Interviewer: The target is a phage tail collar domain-containing protein from Bacteria.
Target sequence: MEDELIGTVKLFAGNFTPRNYLECDGRLLPIREYQALFALLADTYGGDRQTTFALPKLDRIGQCRYIICVKGIFPSRD
Starting nanobody (VHH), numbered sequentially along the chain: QVQLVETGGGLVQPGGSLRLSCTASGFISSKDVRTWYRQAPGKQRELVAVIANSDGRANYTDSVRGRFTISRDNTKNMVYLQMNSLKPEDTAVYYCNVDDKDSWGQGTQVTVSS
Structures and binding effects here are all computed predictions; none has been measured at the bench. The first variant is p.Asp55Gly. What does that residue do?

Designer: Asp55 sits in the binder's CDR2 and makes only light contact with target residues Phe74, Pro75, Ser76 and Arg77. Glycine brings a large predicted loss, so the starting design remains the current lead. The model finds no reliable placement for the variant, so there are no new contacts to read. Glycine has no side chain to offer this loop, which probably contributes.

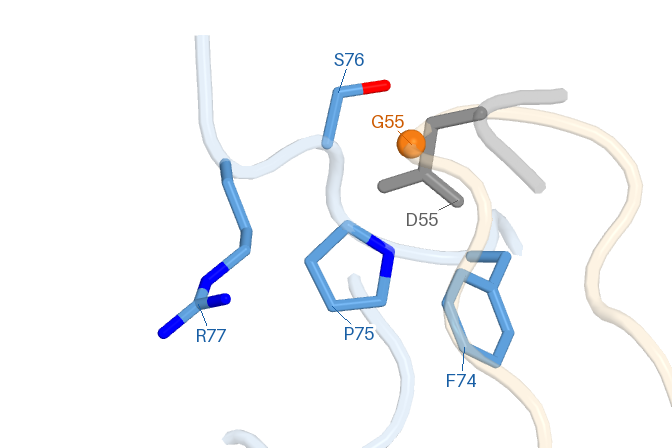
p.Asp55Gly laid onto the earlier design's pose, with the old side chain in gray, the new residue in orange and target residues Phe74, Pro75, Ser76 and Arg77 in blue. These views use one predicted model apiece and draw its polar contacts as dashes; the text counts only contacts that most of the models share.

Interviewer: Next is p.Thr35Glu/p.Asn59Ala/p.Asp100Asn. What is being replaced?

Designer: In CDR1, Thr35 packs against target Gln35. In CDR2, Asn59 lies against Phe38 and Ala39 and hydrogen-bonds to Ala39's backbone and to Arg49. Asp100, in CDR3, has no steady contact. The triple variant is predicted to be strongly deleterious, and its pose is too uncertain to interpret. Alanine cannot make Asn59's side-chain hydrogen bonds, a likely factor, though the three substitutions are not separated.

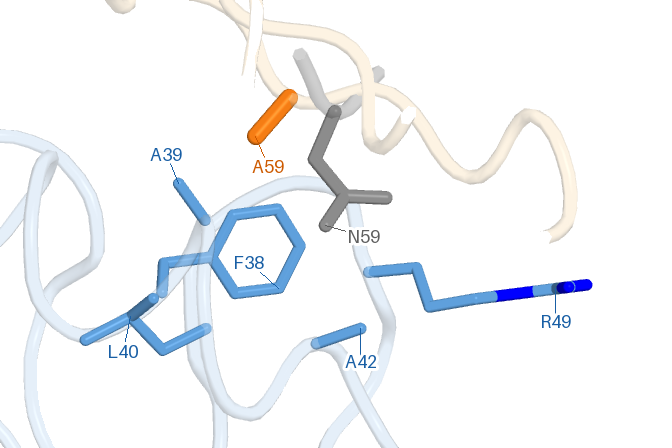
p.Asn59Ala beside target residues Phe38, Ala39, Leu40, Ala42 and Arg49.

Interviewer: And p.Val33Pro/p.Asp100Trp, on the same lead?

Designer: Val33 is a CDR1 residue resting on target Ala36, while Asp100 again starts without a steady partner. Predicted binding is greatly reduced, and the lead stands. No dependable set of contacts emerges. Tryptophan adds a lot of bulk near the helix, which may be hard to accommodate, but the proline could equally be responsible.

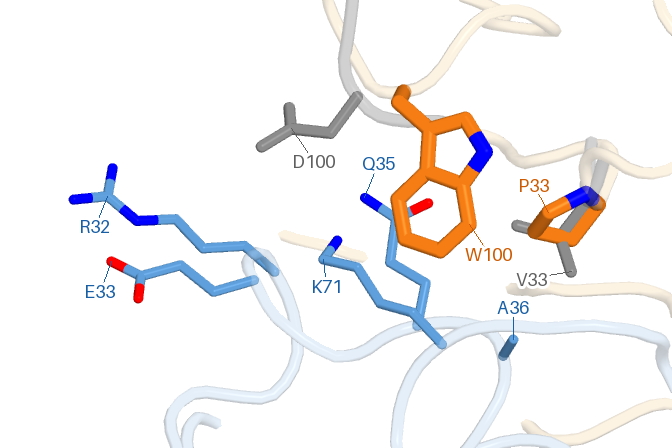
p.Val33Pro and p.Asp100Trp laid onto the earlier design's pose, near target residues Arg32, Glu33, Gln35, Ala36 and Lys71.

Interviewer: Now p.Lys31Trp/p.Val50Tyr/p.Asp55Ala. What do those three contribute beforehand?

Designer: Lys31, in CDR1, forms a salt bridge with target Asp3 and packs on Ile73. Val50, in CDR2, covers Gln35, Phe38 and Ala39. Asp55 makes its light contacts with the 74–77 loop. Together the substitutions give a large predicted loss, with no trustworthy binding mode. Tyrosine is much larger than valine, so crowding against the helix is one possible reason; nothing here isolates it.

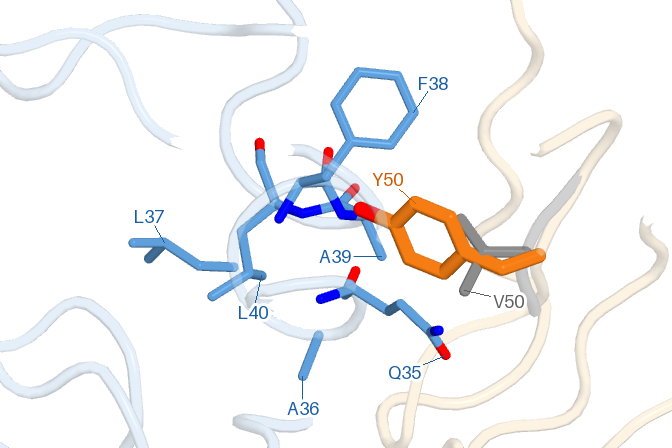
p.Val50Tyr laid onto the earlier design's pose, near target residues Gln35, Ala36, Leu37, Phe38, Ala39 and Leu40.

Interviewer: What about p.Ser30Asp/p.Asn53Leu/p.Asp99Glu?

Designer: These residues lie in CDR1, CDR2 and CDR3 respectively, and none has a steady target contact in the current lead. Even so, the variant is predicted to be highly deleterious, and the model cannot place it with confidence. The contacts do not explain why, and the result does not say which substitution matters.

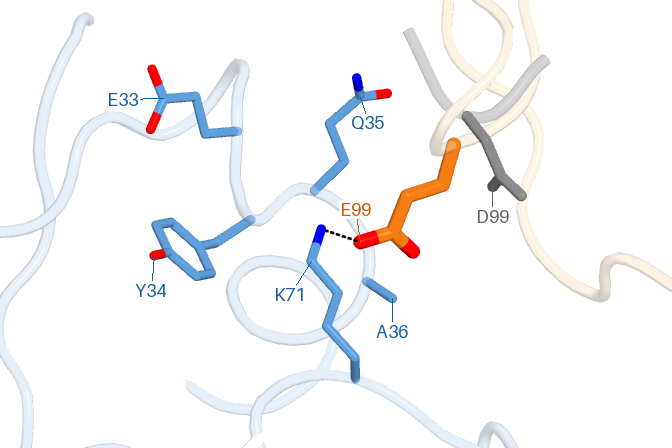
p.Asp99Glu near target residues Glu33, Tyr34, Gln35, Ala36 and Lys71.

Interviewer: The next variant is p.Val33Phe/p.Thr35Ile/p.Ala52Trp. What sits there now?

Designer: Val33 rests on target Ala36, Thr35 on Gln35, and Ala52, from CDR2, on Phe74. All three replacements are hydrophobic and larger. The outcome is a large predicted loss, without a clear pose to examine. Excess bulk is a reasonable suspicion, since these side chains already fit closely, but the variant cannot assign the blame.

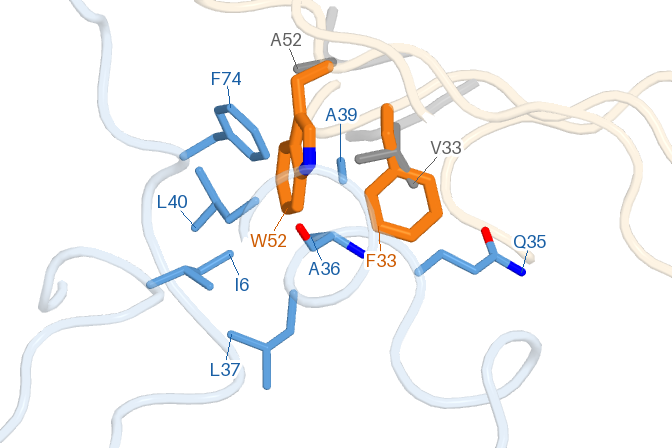
p.Val33Phe and p.Ala52Trp laid onto the earlier design's pose, near target residues Ile6, Gln35, Ala36, Leu37, Ala39, Leu40 and Phe74.

Interviewer: Then p.Lys31Asn/p.Asn53Leu?

Designer: Lys31 holds the salt bridge to target Asp3 and the packing on Ile73; Asn53 has no steady contact. Predicted binding falls sharply, so neither substitution is carried forward. With no settled pose, the contacts cannot show whether the missing salt bridge, the leucine or the combination is at fault.

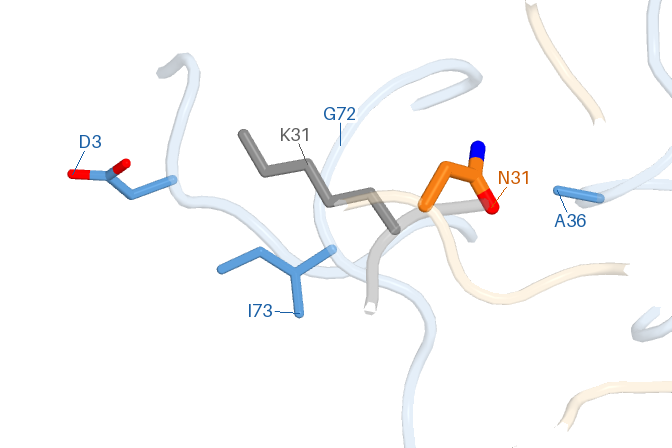
p.Lys31Asn near target residues Asp3, Ala36, Gly72 and Ile73.

Interviewer: A single substitution next: p.Ser54Lys.

Designer: Ser54 is a small CDR2 residue that just grazes target Phe74 and Ser76. Lysine in its place is predicted to be strongly deleterious, again with no clear bound arrangement. A longer, positively charged side chain may suit this spot poorly, especially with target Arg77 in the same loop.

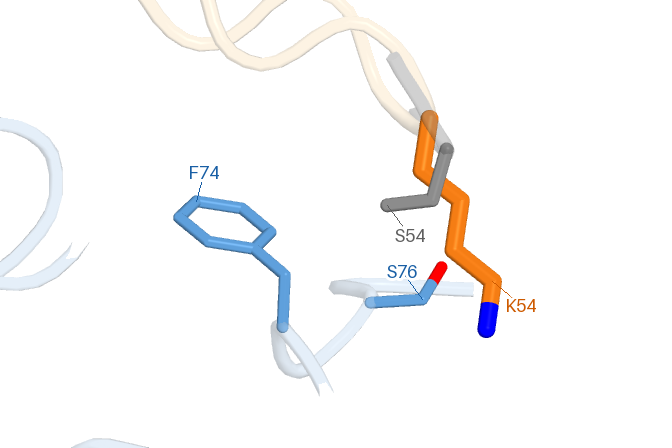
p.Ser54Lys near target residues Phe74 and Ser76.

Interviewer: How about p.Val33Phe/p.Ser54Leu/p.Arg57Gly?

Designer: Val33 and Ser54 keep the contacts already described. Arg57, in CDR2, hydrogen-bonds to the backbone of target Ala39 and Leu40 and packs on Phe74, although its positive charge lies close to Arg77's. The variant shows a large predicted loss, and its contacts cannot be resolved. Glycine removes all of Arg57's side-chain interactions, a plausible contributor alongside two other untested causes.

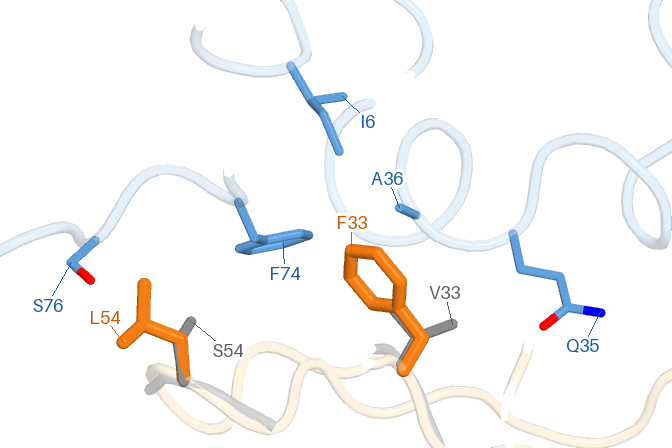
p.Val33Phe and p.Ser54Leu laid onto the earlier design's pose, near target residues Ile6, Gln35, Ala36, Phe74 and Ser76.

Interviewer: And p.Thr35Asn/p.Val50His?

Designer: Thr35 packs on target Gln35, and Val50 on Gln35, Phe38 and Ala39. Changing both leaves predicted binding much reduced and the pose unsettled. Histidine is more polar than valine, so it may be a poorer match for Phe38 and Ala39, but asparagine changes at the same time.

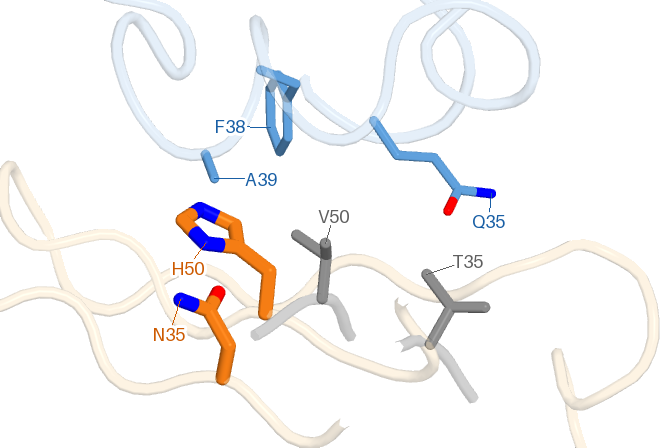
p.Thr35Asn and p.Val50His near target residues Gln35, Phe38 and Ala39.

Interviewer: Now p.Lys31Asn/p.Arg34Met/p.Asp99Tyr, still on the starting design.

Designer: Lys31 has its salt bridge to Asp3 and its packing on Ile73. Arg34, in CDR1, and Asp99, in CDR3, have no steady contacts. This time there is a clear predicted gain, and all three substitutions enter the current lead. Asn31 still packs on Ile73 and now hydrogen-bonds to the backbone of Gly72 and Phe74. Tyr99 packs on Glu33 and Gln35 and bonds to Glu33's backbone, while Thr35 gains a hydrogen bond to Gln35. Met34 touches nothing steadily. Tyrosine's aromatic ring probably helps by giving CDR3 a surface to lay on the helix, though the three are not tested apart.

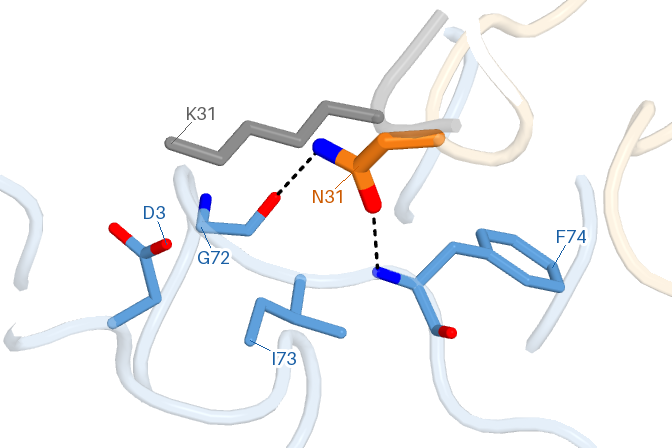
p.Lys31Asn near target residues Asp3, Gly72, Ile73 and Phe74.

Interviewer: On that new lead, what does p.Arg57Gln replace?

Designer: Arg57 bonds to the backbone of target Ala39 and Leu40 and packs on Leu40 and Phe74, with Arg77's like charge nearby. Glutamine is predicted to be beneficial, and it is carried forward. Gln57 keeps the bond to Ala39's backbone and packs on Leu40 and Arg77, though Asn31 loses its bond to Gly72. The likely benefit is relief from two positive charges sitting close together.

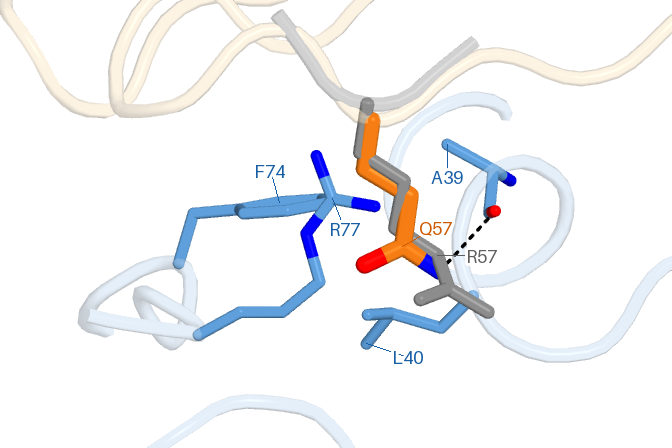
p.Arg57Gln near target residues Ala39, Leu40, Phe74 and Arg77.

Interviewer: Next, p.Val33Arg/p.Asn59Phe.

Designer: In this lead Val33 packs on target Ala36 and Phe74. Asn59 bonds to the backbone of Phe38 and Ala39, packs on both, and bonds to Arg49. The double variant suffers a large predicted loss, with no convincing pose. Phenylalanine's side chain cannot hydrogen-bond as asparagine's does, which probably hurts, but the new arginine may also matter.

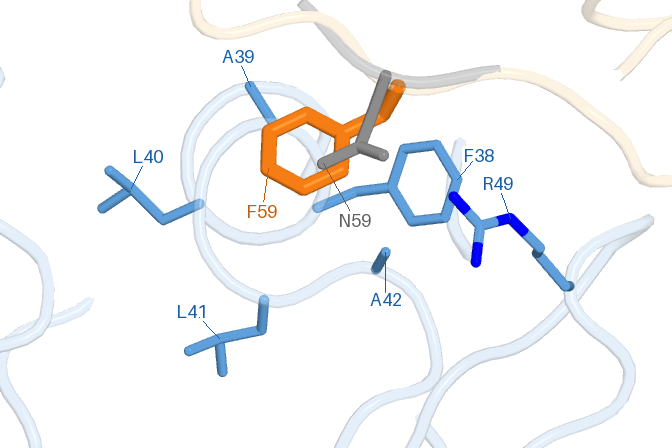
p.Asn59Phe laid onto the earlier design's pose, near target residues Phe38, Ala39, Leu40, Leu41, Ala42 and Arg49.

Interviewer: What if the new tyrosine changes alone, as p.Tyr99Arg?

Designer: Tyr99 bonds to the backbone of target Glu33 and packs on Gln35. Arginine is predicted to be strongly deleterious here, and the binding mode becomes unclear. Glu33's opposite charge evidently does not rescue it in the model. Losing the aromatic ring is the simplest explanation.

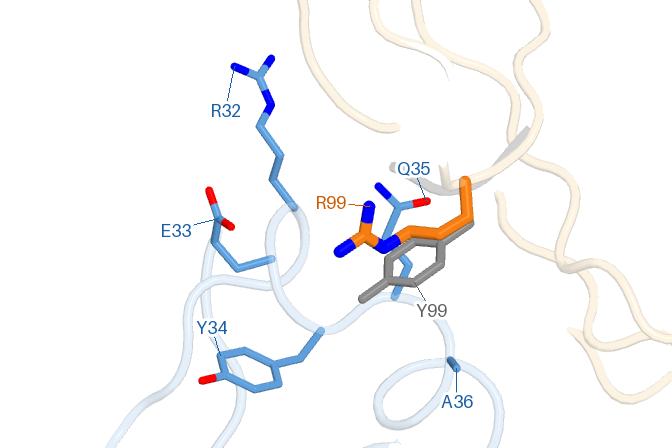
p.Tyr99Arg laid onto the earlier design's pose, near target residues Arg32, Glu33, Tyr34, Gln35 and Ala36.

Interviewer: And p.Asn31Ser/p.Val33Arg/p.Asn59Pro?

Designer: Asn31 packs on target Ile73 and bonds to Phe74's backbone. Val33 lies on Ala36 and Phe74, and Asn59 has its bonds to Phe38, Ala39 and Arg49. Predicted binding drops heavily, leaving the lead unchanged and no firm contacts to compare. Proline lacks Asn59's polar side chain, one probable cause among three substitutions.

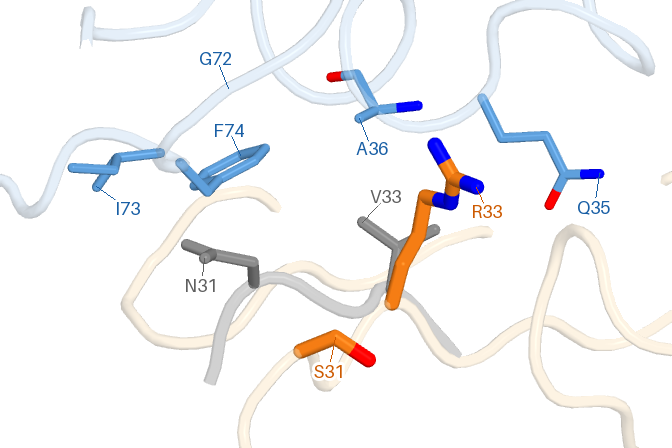
p.Asn31Ser and p.Val33Arg laid onto the earlier design's pose, near target residues Gln35, Ala36, Gly72, Ile73 and Phe74.

Interviewer: Then p.Asn31Ile/p.Tyr99Thr?

Designer: Asn31 supplies the Ile73 packing and the bond to Phe74's backbone; Tyr99 supplies the Glu33 and Gln35 contacts. Replacing both produces a large predicted loss, and the model offers no secure pose. Isoleucine's side chain cannot hydrogen-bond and threonine has no ring, so either change could plausibly weaken the interface.

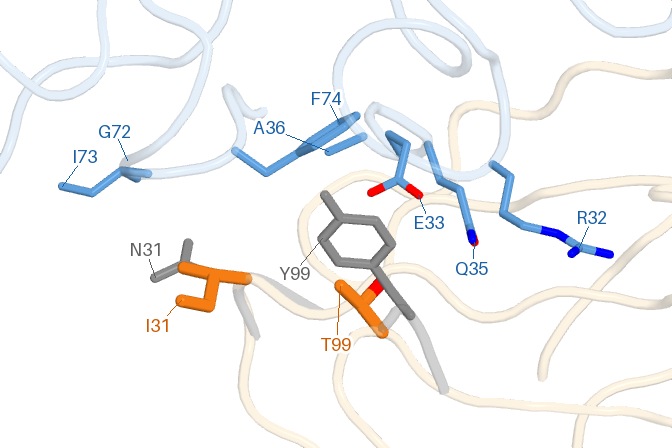
p.Asn31Ile and p.Tyr99Thr laid onto the earlier design's pose, near target residues Arg32, Glu33, Gln35, Ala36, Gly72, Ile73 and Phe74.

Interviewer: Back to CDR2 with p.Asn53Leu/p.Asp55Asn.

Designer: Asn53 still has no steady contact. Asp55 now packs on target Ser76 and bonds to Arg77's backbone. The pair brings a predicted gain, and both substitutions join the lead. Asn55 packs on Phe74 and bonds to Pro75's backbone, and Asn31 recovers its bond to Gly72, while Val33 loses Phe74. Leu53 remains without a steady contact. Asparagine stays polar without the charge, which may let it settle differently, but the contacts shift more than they grow and do not fully explain the gain.

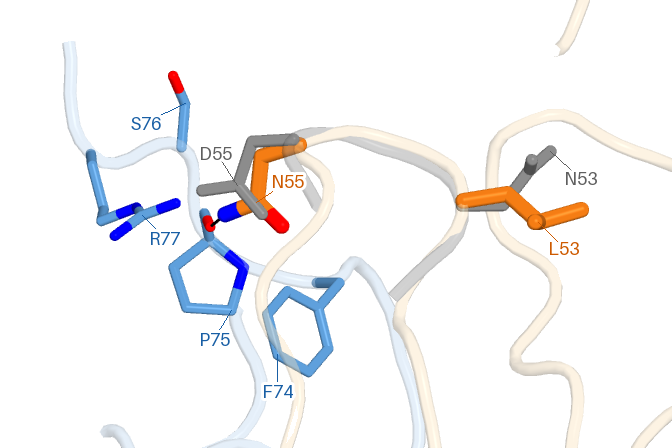
p.Asn53Leu and p.Asp55Asn near target residues Phe74, Pro75, Ser76 and Arg77.

Interviewer: What does p.Gln57Arg/p.Lys101Ser do to this lead?

Designer: Gln57 bonds to the backbone of target Ala39 and packs on Leu40 and Phe74; Lys101, in CDR3, has no steady contact. Predicted binding is reduced, plainly but less drastically than in the variants that lose their pose. Arg57 keeps the packing and adds a bond to Leu40's backbone, yet it again sits near Arg77. That like charge may outweigh the extra bond, although Ser101, which touches nothing steadily, changes too.

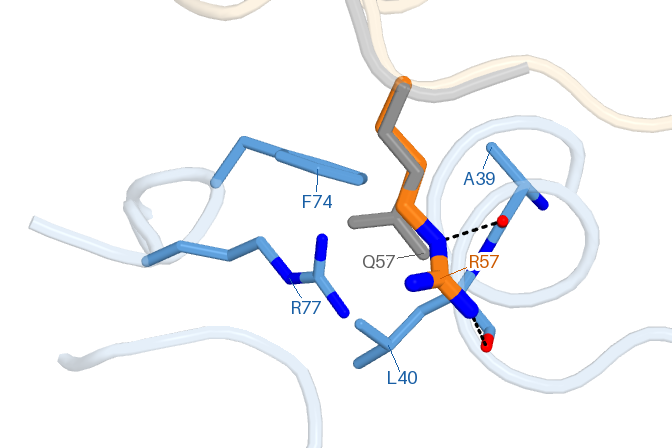
p.Gln57Arg near target residues Ala39, Leu40, Phe74 and Arg77.

Interviewer: Which design finishes as the overall best?

Designer: It is the lead carrying p.Lys31Asn/p.Arg34Met/p.Asn53Leu/p.Asp55Asn/p.Arg57Gln/p.Asp99Tyr. Compared with the start, it shows a large predicted gain, and the model is moderately confident in its interface.
Final sequence: QVQLVETGGGLVQPGGSLRLSCTASGFISSNDVMTWYRQAPGKQRELVAVIALSNGQANYTDSVRGRFTISRDNTKNMVYLQMNSLKPEDTAVYYCNVYDKDSWGQGTQVTVSS

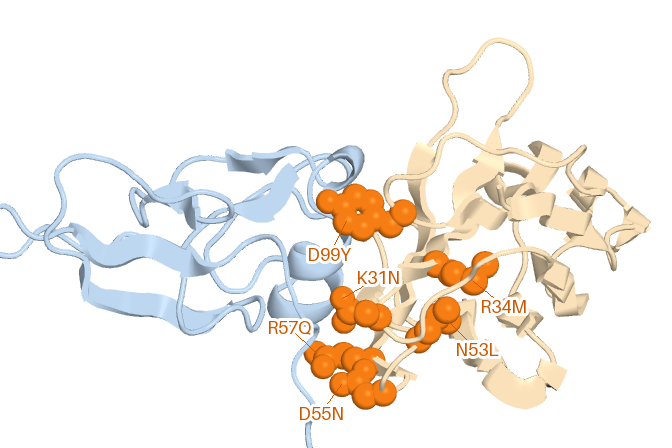
The whole final complex, with the target in pale blue, the binder in pale orange and the side chains that differ from the start as orange spheres.

Interviewer: So what does this target want from a binder?

Designer: The predictions favor a close fit over the target's helix at residues 31–40, with polar contacts to the loops at 49–50 and 72–77. On the helix, they favor small or medium side chains at binder positions 33, 35 and 50: valine, threonine and valine. Every replacement tried there loses, though always in company. Position 99 favors tyrosine: arginine alone costs a great deal, and threonine also loses in a pair.

Asn59 links the helix to Arg49, and alanine, phenylalanine and proline all appear in losing combinations. Around the 72–77 loop, asparagine works at 31 and 55 in the final design, but Asn31 also appears in a losing pair, so context matters. Glycine at 55 and lysine at 54 each lose heavily alone. At 57, neutral, polar glutamine is favored over arginine, which sits too near Arg77.

The framework contacts are worth keeping as well: Tyr37 with Gln35, Glu46 and Ser63 with Gln50, and Asp62 with Arg49. None is varied here, so their importance is inferred from contacts alone. What to avoid is extra bulk against the helix, positive charge near Arg77, and the loss of Asn59's polar side chain.